# Reading a minibinder's interface with a DUF2239 protein

A tyrosine sits on a helix at the center of this site, with an arginine next to it and two phenylalanines nearby. It belongs to the target, a DUF2239 domain-containing protein, paired here with a 63-residue minibinder. Every structure and outcome below is a computer prediction, and no binding has been measured.

Target sequence: MTGHCTAFHDNTRIAQGTRSELVAALRGREDGLLVFEDATGKIVDLDWRGEPEATAPAPPPRKRGRPKLGVVPREVTLLPRHWEWLNRQPGGASRALRRLVDDARKADGGRSARRAAQERTYRFLSAIAGDFPHFEEATRRLFADDPDGFASTIAGWPVDVQQYAKTLLQPPEGDEP

Starting binder: MTDEEAIERFEEIDREAAAEGRDLNPDDFTDNFFHFRDNFELFLRYHRLFVEFLREQQRRRRQ

Here is the predicted structure of the unmutated complex.
């Protein structure tokens, strides 16, 4: 839902949080700042003019009284024939959809997650480390799905850059059964 | 794509960014060129050209 971002200054991680949290924490210190969205590795342009107070307590988002089931409601749009089939499945549409998604994840063998991790890591590196020694070799190792070679290649880079790159390369938390 | 065609594309992307009131950044390269990643050496070549293009734009702004 709300994306988390990581802010860098001079190759040092100086803050993490939502866009609103970073604006609040870093206002007045915008110069030389690079902010990345953790989920995508994309550069974030923070809106320093935003009025955080204008959001006096927004009504709570949807009630979250649902307990420890580990499910999060989301609206999805499917074709009518998809809903017809899902609603007929044992346990109803939500359970059927979760099972289908789990089955697809197993069948994919993690390739989609690995590709997404490689892309977000590349975006981060191209933004902050394009001038670093061995950048091209690191990128080569990254796309060759060689994480140990990648880690070795970047070992001389600033430590916060290395750490965030390794974090981005990992699969997102919460995807595990 | 030739190097000259890639540079023309960079200039086009730079004009688009300027029309939006922003400076060119590394995601502009990735958004437009990531599809070349399967031809990895060509992808890296275009990335090097983009880095030089970006530096030249920054140098001009300082003058």
């Amino acid at each position: 839902m709300t994306g988390h971002c990581t802010a860098f200054h001079d190759n040092t991680r100086i803050a993490q949080g939502t866009r609103s949290e970073l604006v609040a924490a870093l206002r007045g210190r915008e110069d030389g700042l690079l902010v990345f969205e953790d989920a995508t590795g994309k550069i974030v342009d923070l809106d320093w003019r935003g009025e955080p107070e204008a959001t006096a307590p927004a009504p709570p988002p949807r009630k979250r009284g649902r307990p420890k089931l580990g499910v999060v409601p989301r609206e999805v749009t499917l074709l009518p024939r998809h809903w017809e089939w899902l609603n007929r499945q044992p346990g109803g549409a939500s359970r059927a959809l979760r099972r289908l998604v789990d089955d697809a994840r197993k069948a994919d063998g993690g390739r989609s997650a690995r590709r997404a991790a490689q892309e977000r890591t590349y975006r981060f590196l191209s933004a902050i480390a394009g001038d670093f020694p061995h950048f091209e070799e690191a990128t080569r190792r990254l796309f060759a799905d060689d994480p140990d070679g990648f880690a070795s290649t970047i070992a001389g880079w600033p430590v916060d850059v290395q750490q965030y790159a390794k974090t981005l390369l990992q699969p997102p938390e919460g995807d595990e059964p | 794509m030739t190097d000259e065609e890639a540079i023309e594309r960079f200039e086009e992307i730079d004009r688009e960014a300027a029309a939006e009131g922003r400076d060119l950044n590394p995601d502009d390269f990735t958004d437009n060129f990531f599809h070349f990643r399967d031809n990895f050496e060509l992808f890296l070549r275009y990335h090097r050209l983009f880095v030089e293009f970006l530096r030249e734009q920054q140098r001009r702004r300082r003058q």

Initially, the binder's second helix lies against target Tyr122, Arg123 and the loop carrying Lys42 and Ile43. Its third helix covers the target's stretch from Phe135 to Phe143. In each trial, a script mutates the incumbent, the best binder so far.

## The second helix and its neighbors

What does T30N/F34L do to the starting binder? Predicted affinity decreases. Binder Thr30 originally rests against target Tyr122 and Arg123, and binder Phe34 against target Glu119, Tyr122 and Phe143. The variant cannot be placed reliably, so poorer packing around the tyrosine is only an inference. The starting design stays.

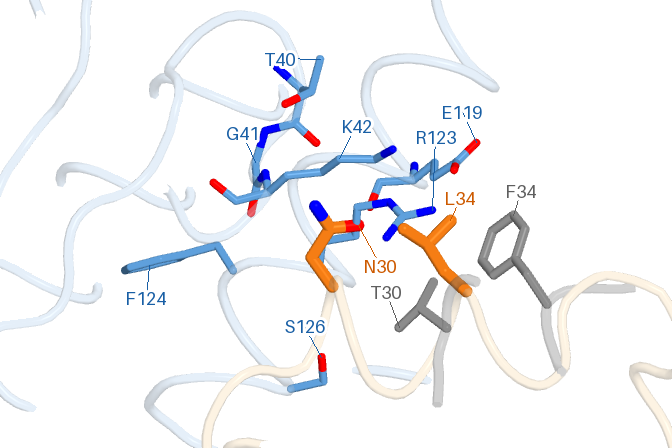
T30N/F34L on the earlier pose near target Glu119, Arg123 and Ser126, with old side chains gray, new ones orange and target residues blue. In every panel, a dashed line is a polar contact in that particular model; the discussion ignores those that don't recur across predictions.

How does D27Q/L44Q fare? It comes out ahead in the prediction and becomes the incumbent. Binder Gln27 trades a salt bridge with target Arg123 for hydrogen bonds to the target backbone at Gly41 and Arg123, keeping the one at Ile43. Binder Gln44 retains leucine's contact with target Glu136 but loses Thr139. An amide can both donate and accept hydrogen bonds, which may suit the loop, though either mutation could be responsible.

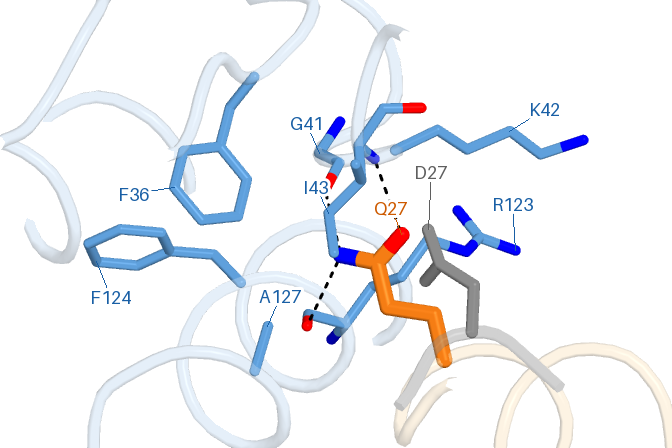
D27Q among target Gly41, Lys42, Ile43 and Arg123.

What follows from P26Y/F34R? The modelled interaction gets much weaker. In the incumbent, Pro26 touches target Ala127, and Phe34 lies against target Gln118, Glu119, Tyr122 and Phe143. No dependable arrangement emerges for the variant. A charge may sit badly beside those two rings, or tyrosine may be too bulky in proline's place.

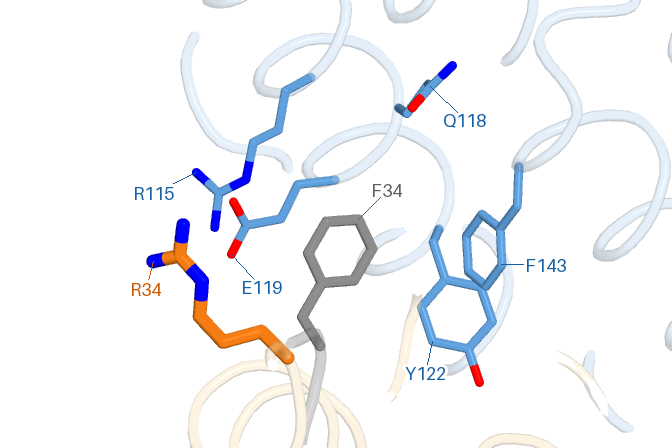
F34R on the earlier pose, beside target Glu119, Tyr122 and Phe143.

Does Q27L/F40Y change anything? Predicted affinity decreases sharply, leaving the binder's position uncertain. Leucine cannot make the side-chain hydrogen bonds available to binder Gln27. Tyrosine adds a hydroxyl where binder Phe40 nestles against target Thr139, Arg140 and Phe143, possibly with no room for it.

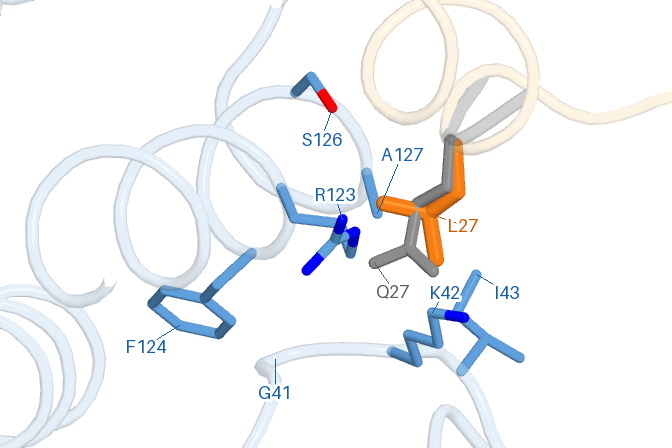
Q27L on the earlier pose, near target Gly41, Ile43 and Arg123.

And F29Y/R48A? The pair is predicted to be very harmful. Binder Phe29 only grazes target Tyr122, whereas binder Arg48 forms a salt bridge with target Glu136 that alanine cannot replace. That loss is a plausible cause, but the variant yields no trustworthy complex to inspect.

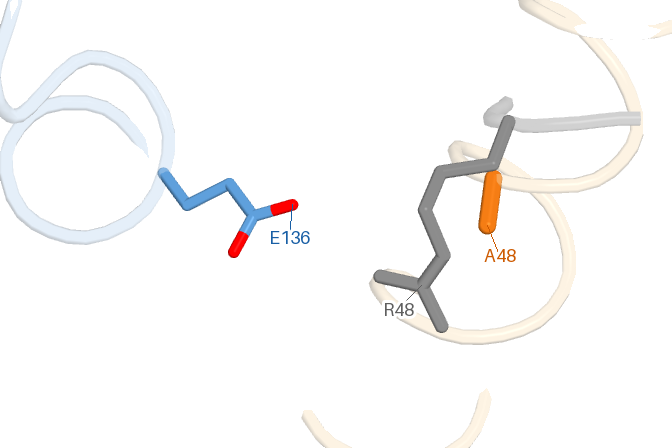
R48A opposite target Glu136.

Where does N25L/F34L land? Far behind in the prediction, with no settled binding geometry. The incumbent's Asn25 has no lasting target contact, while its Phe34 meets target Tyr122 and Phe143, among others. Both pairs containing F34L have lost, which suggests that leucine replaces the flat ring poorly, although neither pair isolates it.

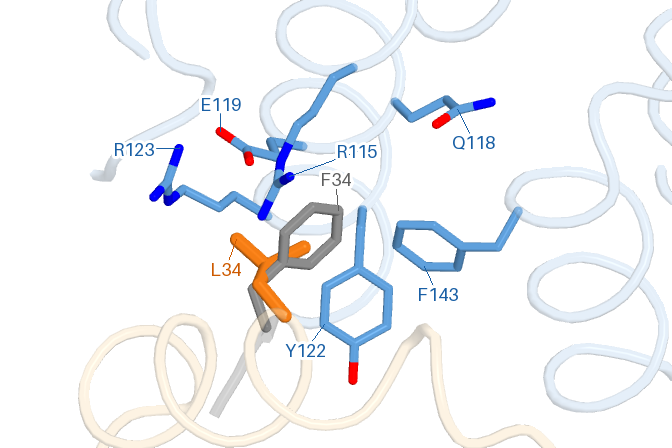
F34L near target Glu119, Tyr122 and Phe143.

## Around target Ser126 and Phe135

What happens with R37I/H47R? The modelled interaction gets stronger, and both mutations are kept. Binder Arg37 touches target Phe143 but also lies close to the like charge of target Arg115; its replacement has no consistent contact. Binder Arg47 leans on target Phe135, as histidine does. Relief of repulsion may contribute, as may arginine's longer reach at position 47.

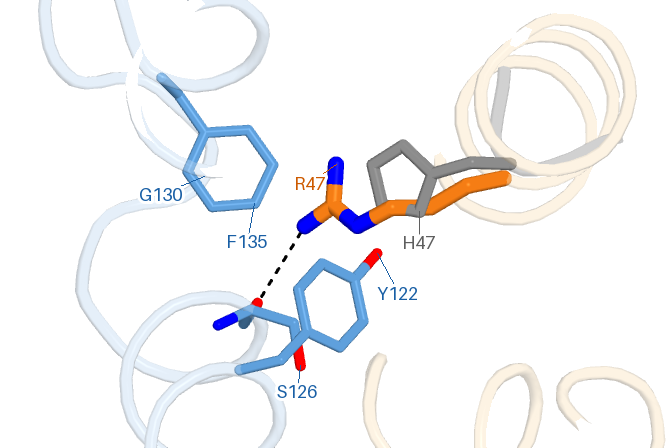
H47R with target Tyr122, Ser126 and Phe135.

How does P26L/Q27D/Q44F compare? Predicted affinity increases, making this the incumbent. Binder Phe44 gives up glutamine's hydrogen bond to target Thr139 and spreads over target Phe135, Glu136 and Thr139. Binder Asp27 recovers its salt bridge with target Arg123, while binder Leu26, like proline, only skims the surface. Elsewhere, binder Arg47 gains a hydrogen bond to target Ser126 and binder Asp31 pairs with target Lys42, as binder Glu41 and Arg55 lose their salt bridges. No single mutation can claim the gain.

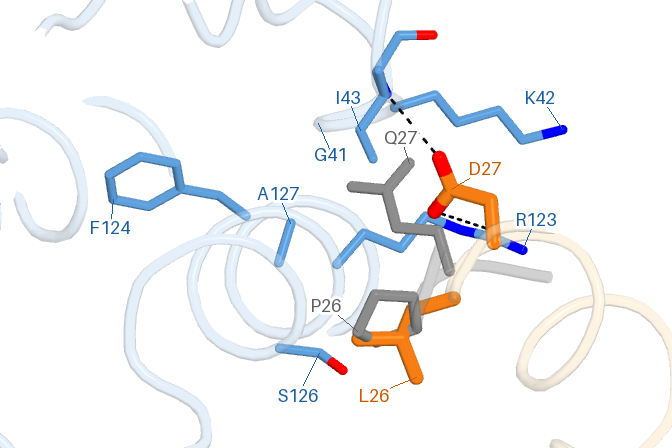
P26L/Q27D near target Lys42, Ile43, Arg123 and Ala127.

What about D27Q/T30M/R48H? This variant is predicted to bind far more weakly, and its placement is unresolved. It removes the charges that pair with target Arg123 and Glu136, and puts a longer side chain where threonine meets target Tyr122. Binder Gln27 has already featured in incumbents, so suspicion falls more on the other two mutations.

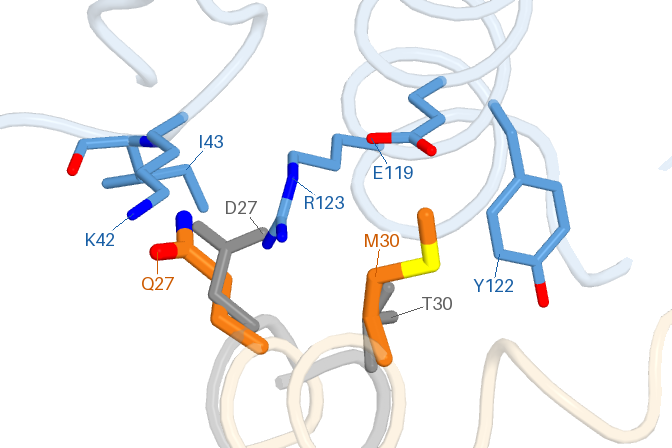
D27Q/T30M beside target Lys42, Tyr122 and Arg123.

Which way does F44Y/R47H move the prediction? The modelled interaction gets much weaker. Binder Tyr44 keeps target Phe135 and Glu136 but loses Thr139. Binder His47 still touches target Phe135 and hydrogen-bonds to target Tyr122, but arginine's bonds to target Ser126 and its backbone disappear. Histidine may be too short to make them.

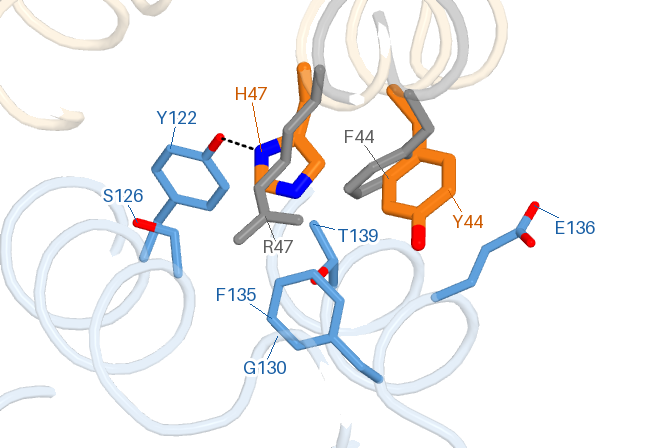
F44Y/R47H among target Tyr122, Ser126, Phe135 and Thr139.

## The target helix from Glu136 to Phe143

What is the effect of A6V/F44K? Predicted affinity decreases steeply. Binder position 6 has no regular target contact in either form. Binder Lys44 exchanges the ring's broad packing for a salt bridge with target Glu136, and the binder shifts, losing its hydrogen bond to target Ile43. The new charge pair apparently cannot repay the lost packing.

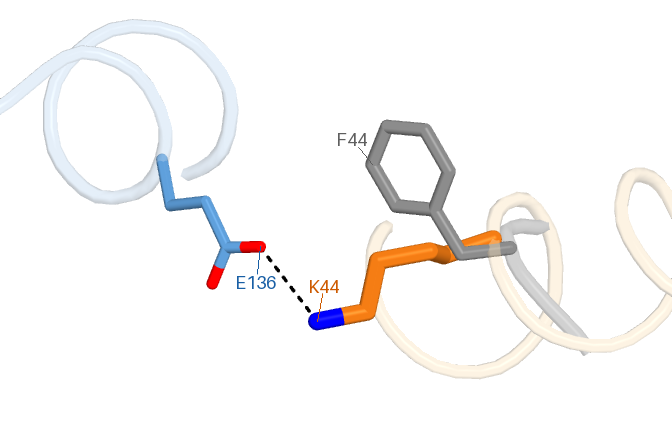
F44K and target Glu136, with the old binder laid onto the new pose.

How does D27T/F40M turn out? It comes out far behind in the prediction. Binder Thr27 loses aspartate's hold on target Lys42, Ile43 and Arg123, whereas binder Met40 keeps all of phenylalanine's partners. The contacts point toward position 27, where threonine may lack the reach of aspartate or glutamine, without clearing methionine.

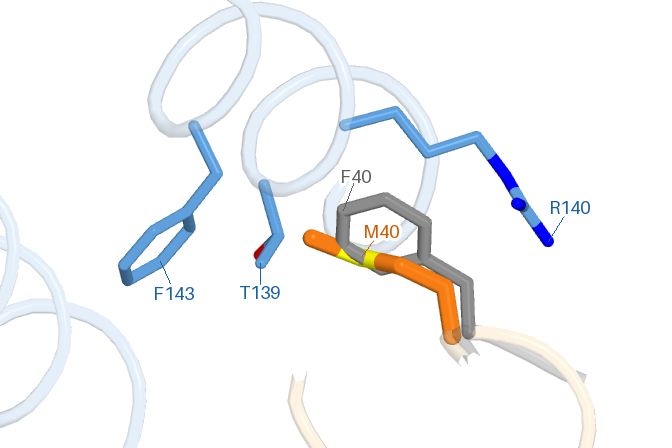
F40M against target Thr139, Arg140 and Phe143.

And D38S/F40M/R47H? Together they are predicted to be very harmful. Binder Ser38 loses only a glancing contact with target Arg115, and binder Met40 again keeps its neighbors. Binder His47 once more lacks the hydrogen bonds to target Ser126. That is a likely cost, though flexible methionine may also fill its space less well than a ring.

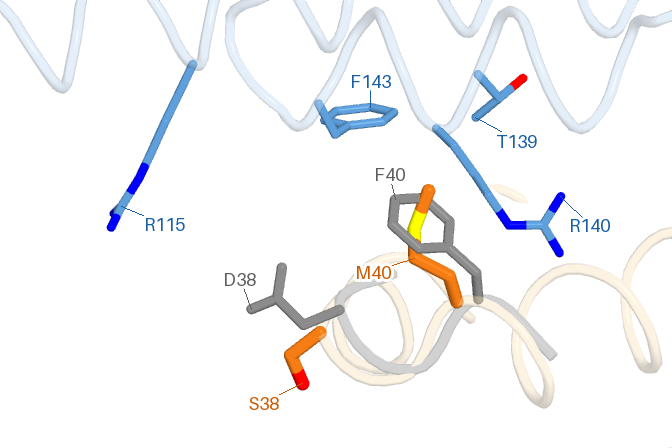
D38S/F40M with target Arg115, Thr139, Arg140 and Phe143.

What does L24I/F43L bring? The variant is predicted to bind more tightly and takes over as incumbent. Binder position 24 makes no stable target contact before or after, and binder Leu43 merely brushes target Tyr122, where phenylalanine packs. These local contacts do not explain the gain. The binder may settle differently, since its Phe34 now meets target Tyr122, its Arg47 rests on target Ser126, and its Phe44 trades target Phe135 for Arg140.

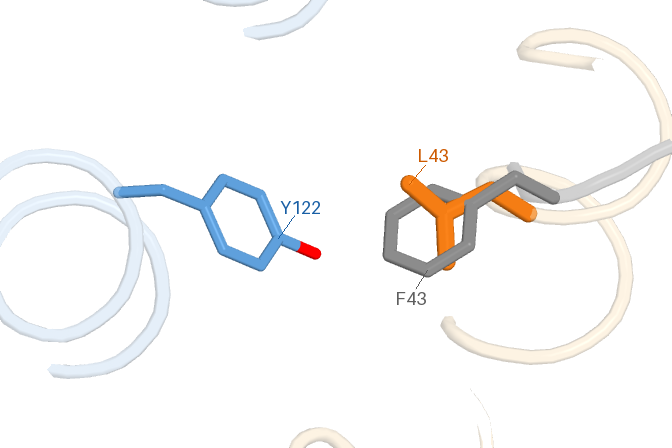
F43L beside target Tyr122.

What if earlier residues return through I37R/L43F/F44Q? Predicted affinity is essentially unchanged, so the incumbent stays. Binder Arg37 touches target Phe143, as isoleucine does. Binder Phe43 packs against target Tyr122 and Phe143, while binder Gln44 keeps target Glu136 but loses Thr139 and Arg140. Packing gained at one position may offset packing lost at the next.

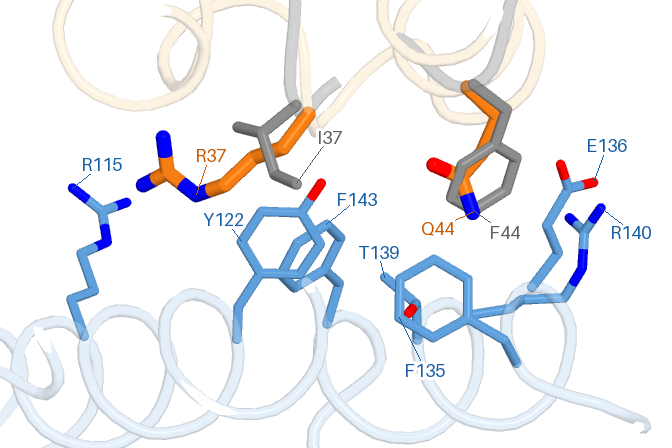
I37R/F44Q near target Arg115, Glu136, Thr139 and Phe143.

## Either side of target Tyr122

How does the binder respond to T30N/F44R? Its modelled interaction gets far weaker, with no reliable docking. Asparagine lacks the methyl group of binder Thr30, which sits against target Tyr122 and Arg123. Arginine puts a positive charge where binder Phe44 covers target Glu136, Thr139 and Arg140. Both changes echo earlier losses, and either could be to blame.

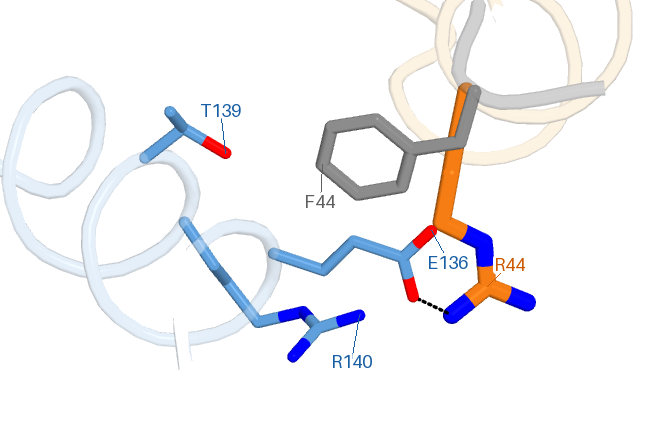
F44R facing target Glu136, Thr139 and Arg140.

What comes of F40D/R47Y? Predicted affinity decreases greatly, and the variant's contacts cannot be read with confidence. A small, charged aspartate seems ill suited to the packing that binder Phe40 supplies beside target Phe143. A rigid tyrosine is also unlikely to reproduce the hydrogen bonds from binder Arg47 to target Ser126.

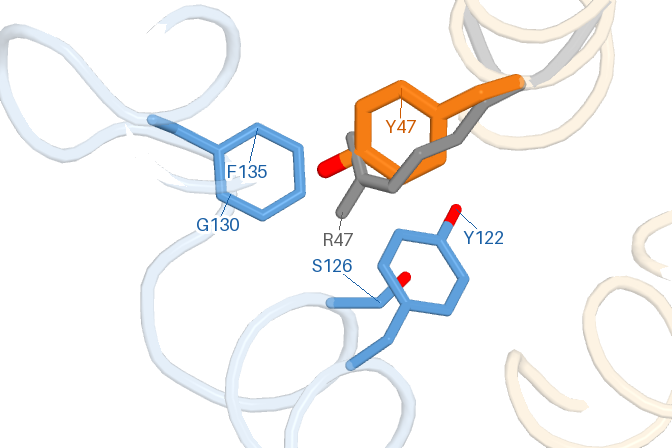
R47Y on the earlier pose, near target Tyr122, Ser126 and Phe135.

Where does T30H/F34M stand? It is predicted to bind more weakly. Binder His30 keeps threonine's partners and adds a hydrogen bond to target Ser126. Binder Met34 touches target Tyr122 and Arg123 but gives up Glu119 and Phe143. Losing the ring's packing may outweigh the extra bond.

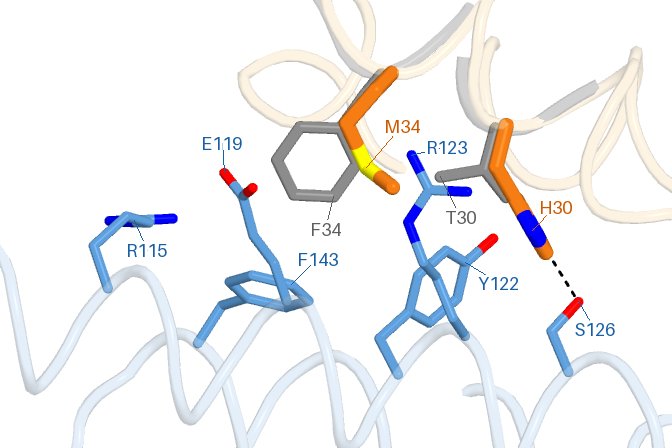
T30H/F34M among target Tyr122, Arg123, Ser126 and Phe143.

What does R47Y/R55Q do? It comes out far behind in the prediction. Binder Tyr47 leaves target Ser126 and Phe135 to lie against target Tyr122, Thr139 and Phe143. Binder Gln55 forfeits only a faint contact with target Asp131, so the change at position 47 is the likelier cause.

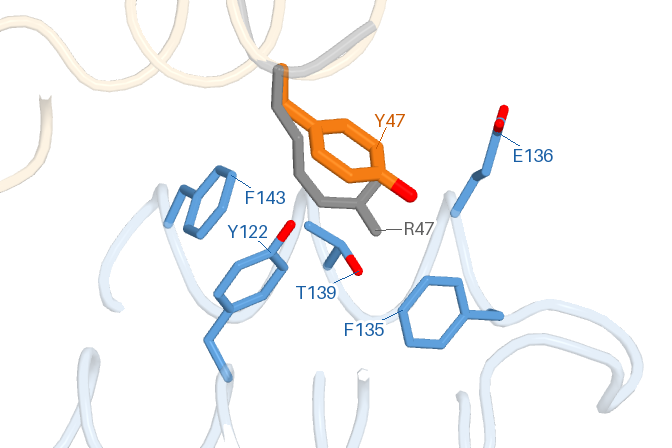
R47Y near target Tyr122, Phe135 and Phe143, with the old binder laid onto the new pose.

## The whole interface

The best design is the incumbent established by L24I/F43L. It carries L24I/P26L/R37I/F43L/L44F/H47R relative to the starting binder and is predicted to bind much more tightly, with a confidently modelled interface.

Final binder: MTDEEAIERFEEIDREAAAEGRDINLDDFTDNFFHFIDNFELLFRYRRLFVEFLREQQRRRRQ

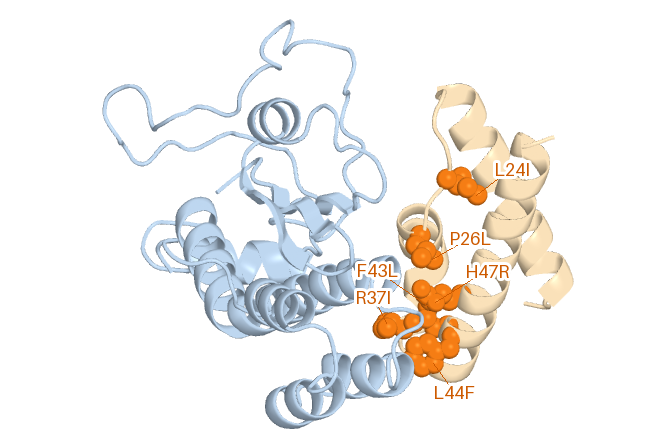
The final complex, with the target pale blue, the binder pale orange and side chains that differ from the start as orange spheres.

What does this target want? Because the mutations come in groups, each preference is an inference. On the binder's second helix, the predictions favor aspartate or glutamine at 27 to hydrogen-bond with the target loop, a compact threonine at 30, and phenylalanine at 34 against target Tyr122 and Phe143. Binder Asp31, never varied, adds a salt bridge to target Arg123.

On the binder's third helix, they favor phenylalanine at 40 for packing, arginine at 47 to reach target Ser126, and arginine at 48 to pair with target Glu136. Binder positions 37, 43 and 44 allow some choice: isoleucine, leucine and phenylalanine do about as well together as arginine, phenylalanine and glutamine.

The predictions argue against a positive charge at binder position 44, an added hydroxyl on the rings at 40 or 44, and the loss of the rings at 34 or 40. They also discourage giving up the bonds to target Ile43, Ser126 or Glu136, even when the replacement finds new contacts of its own.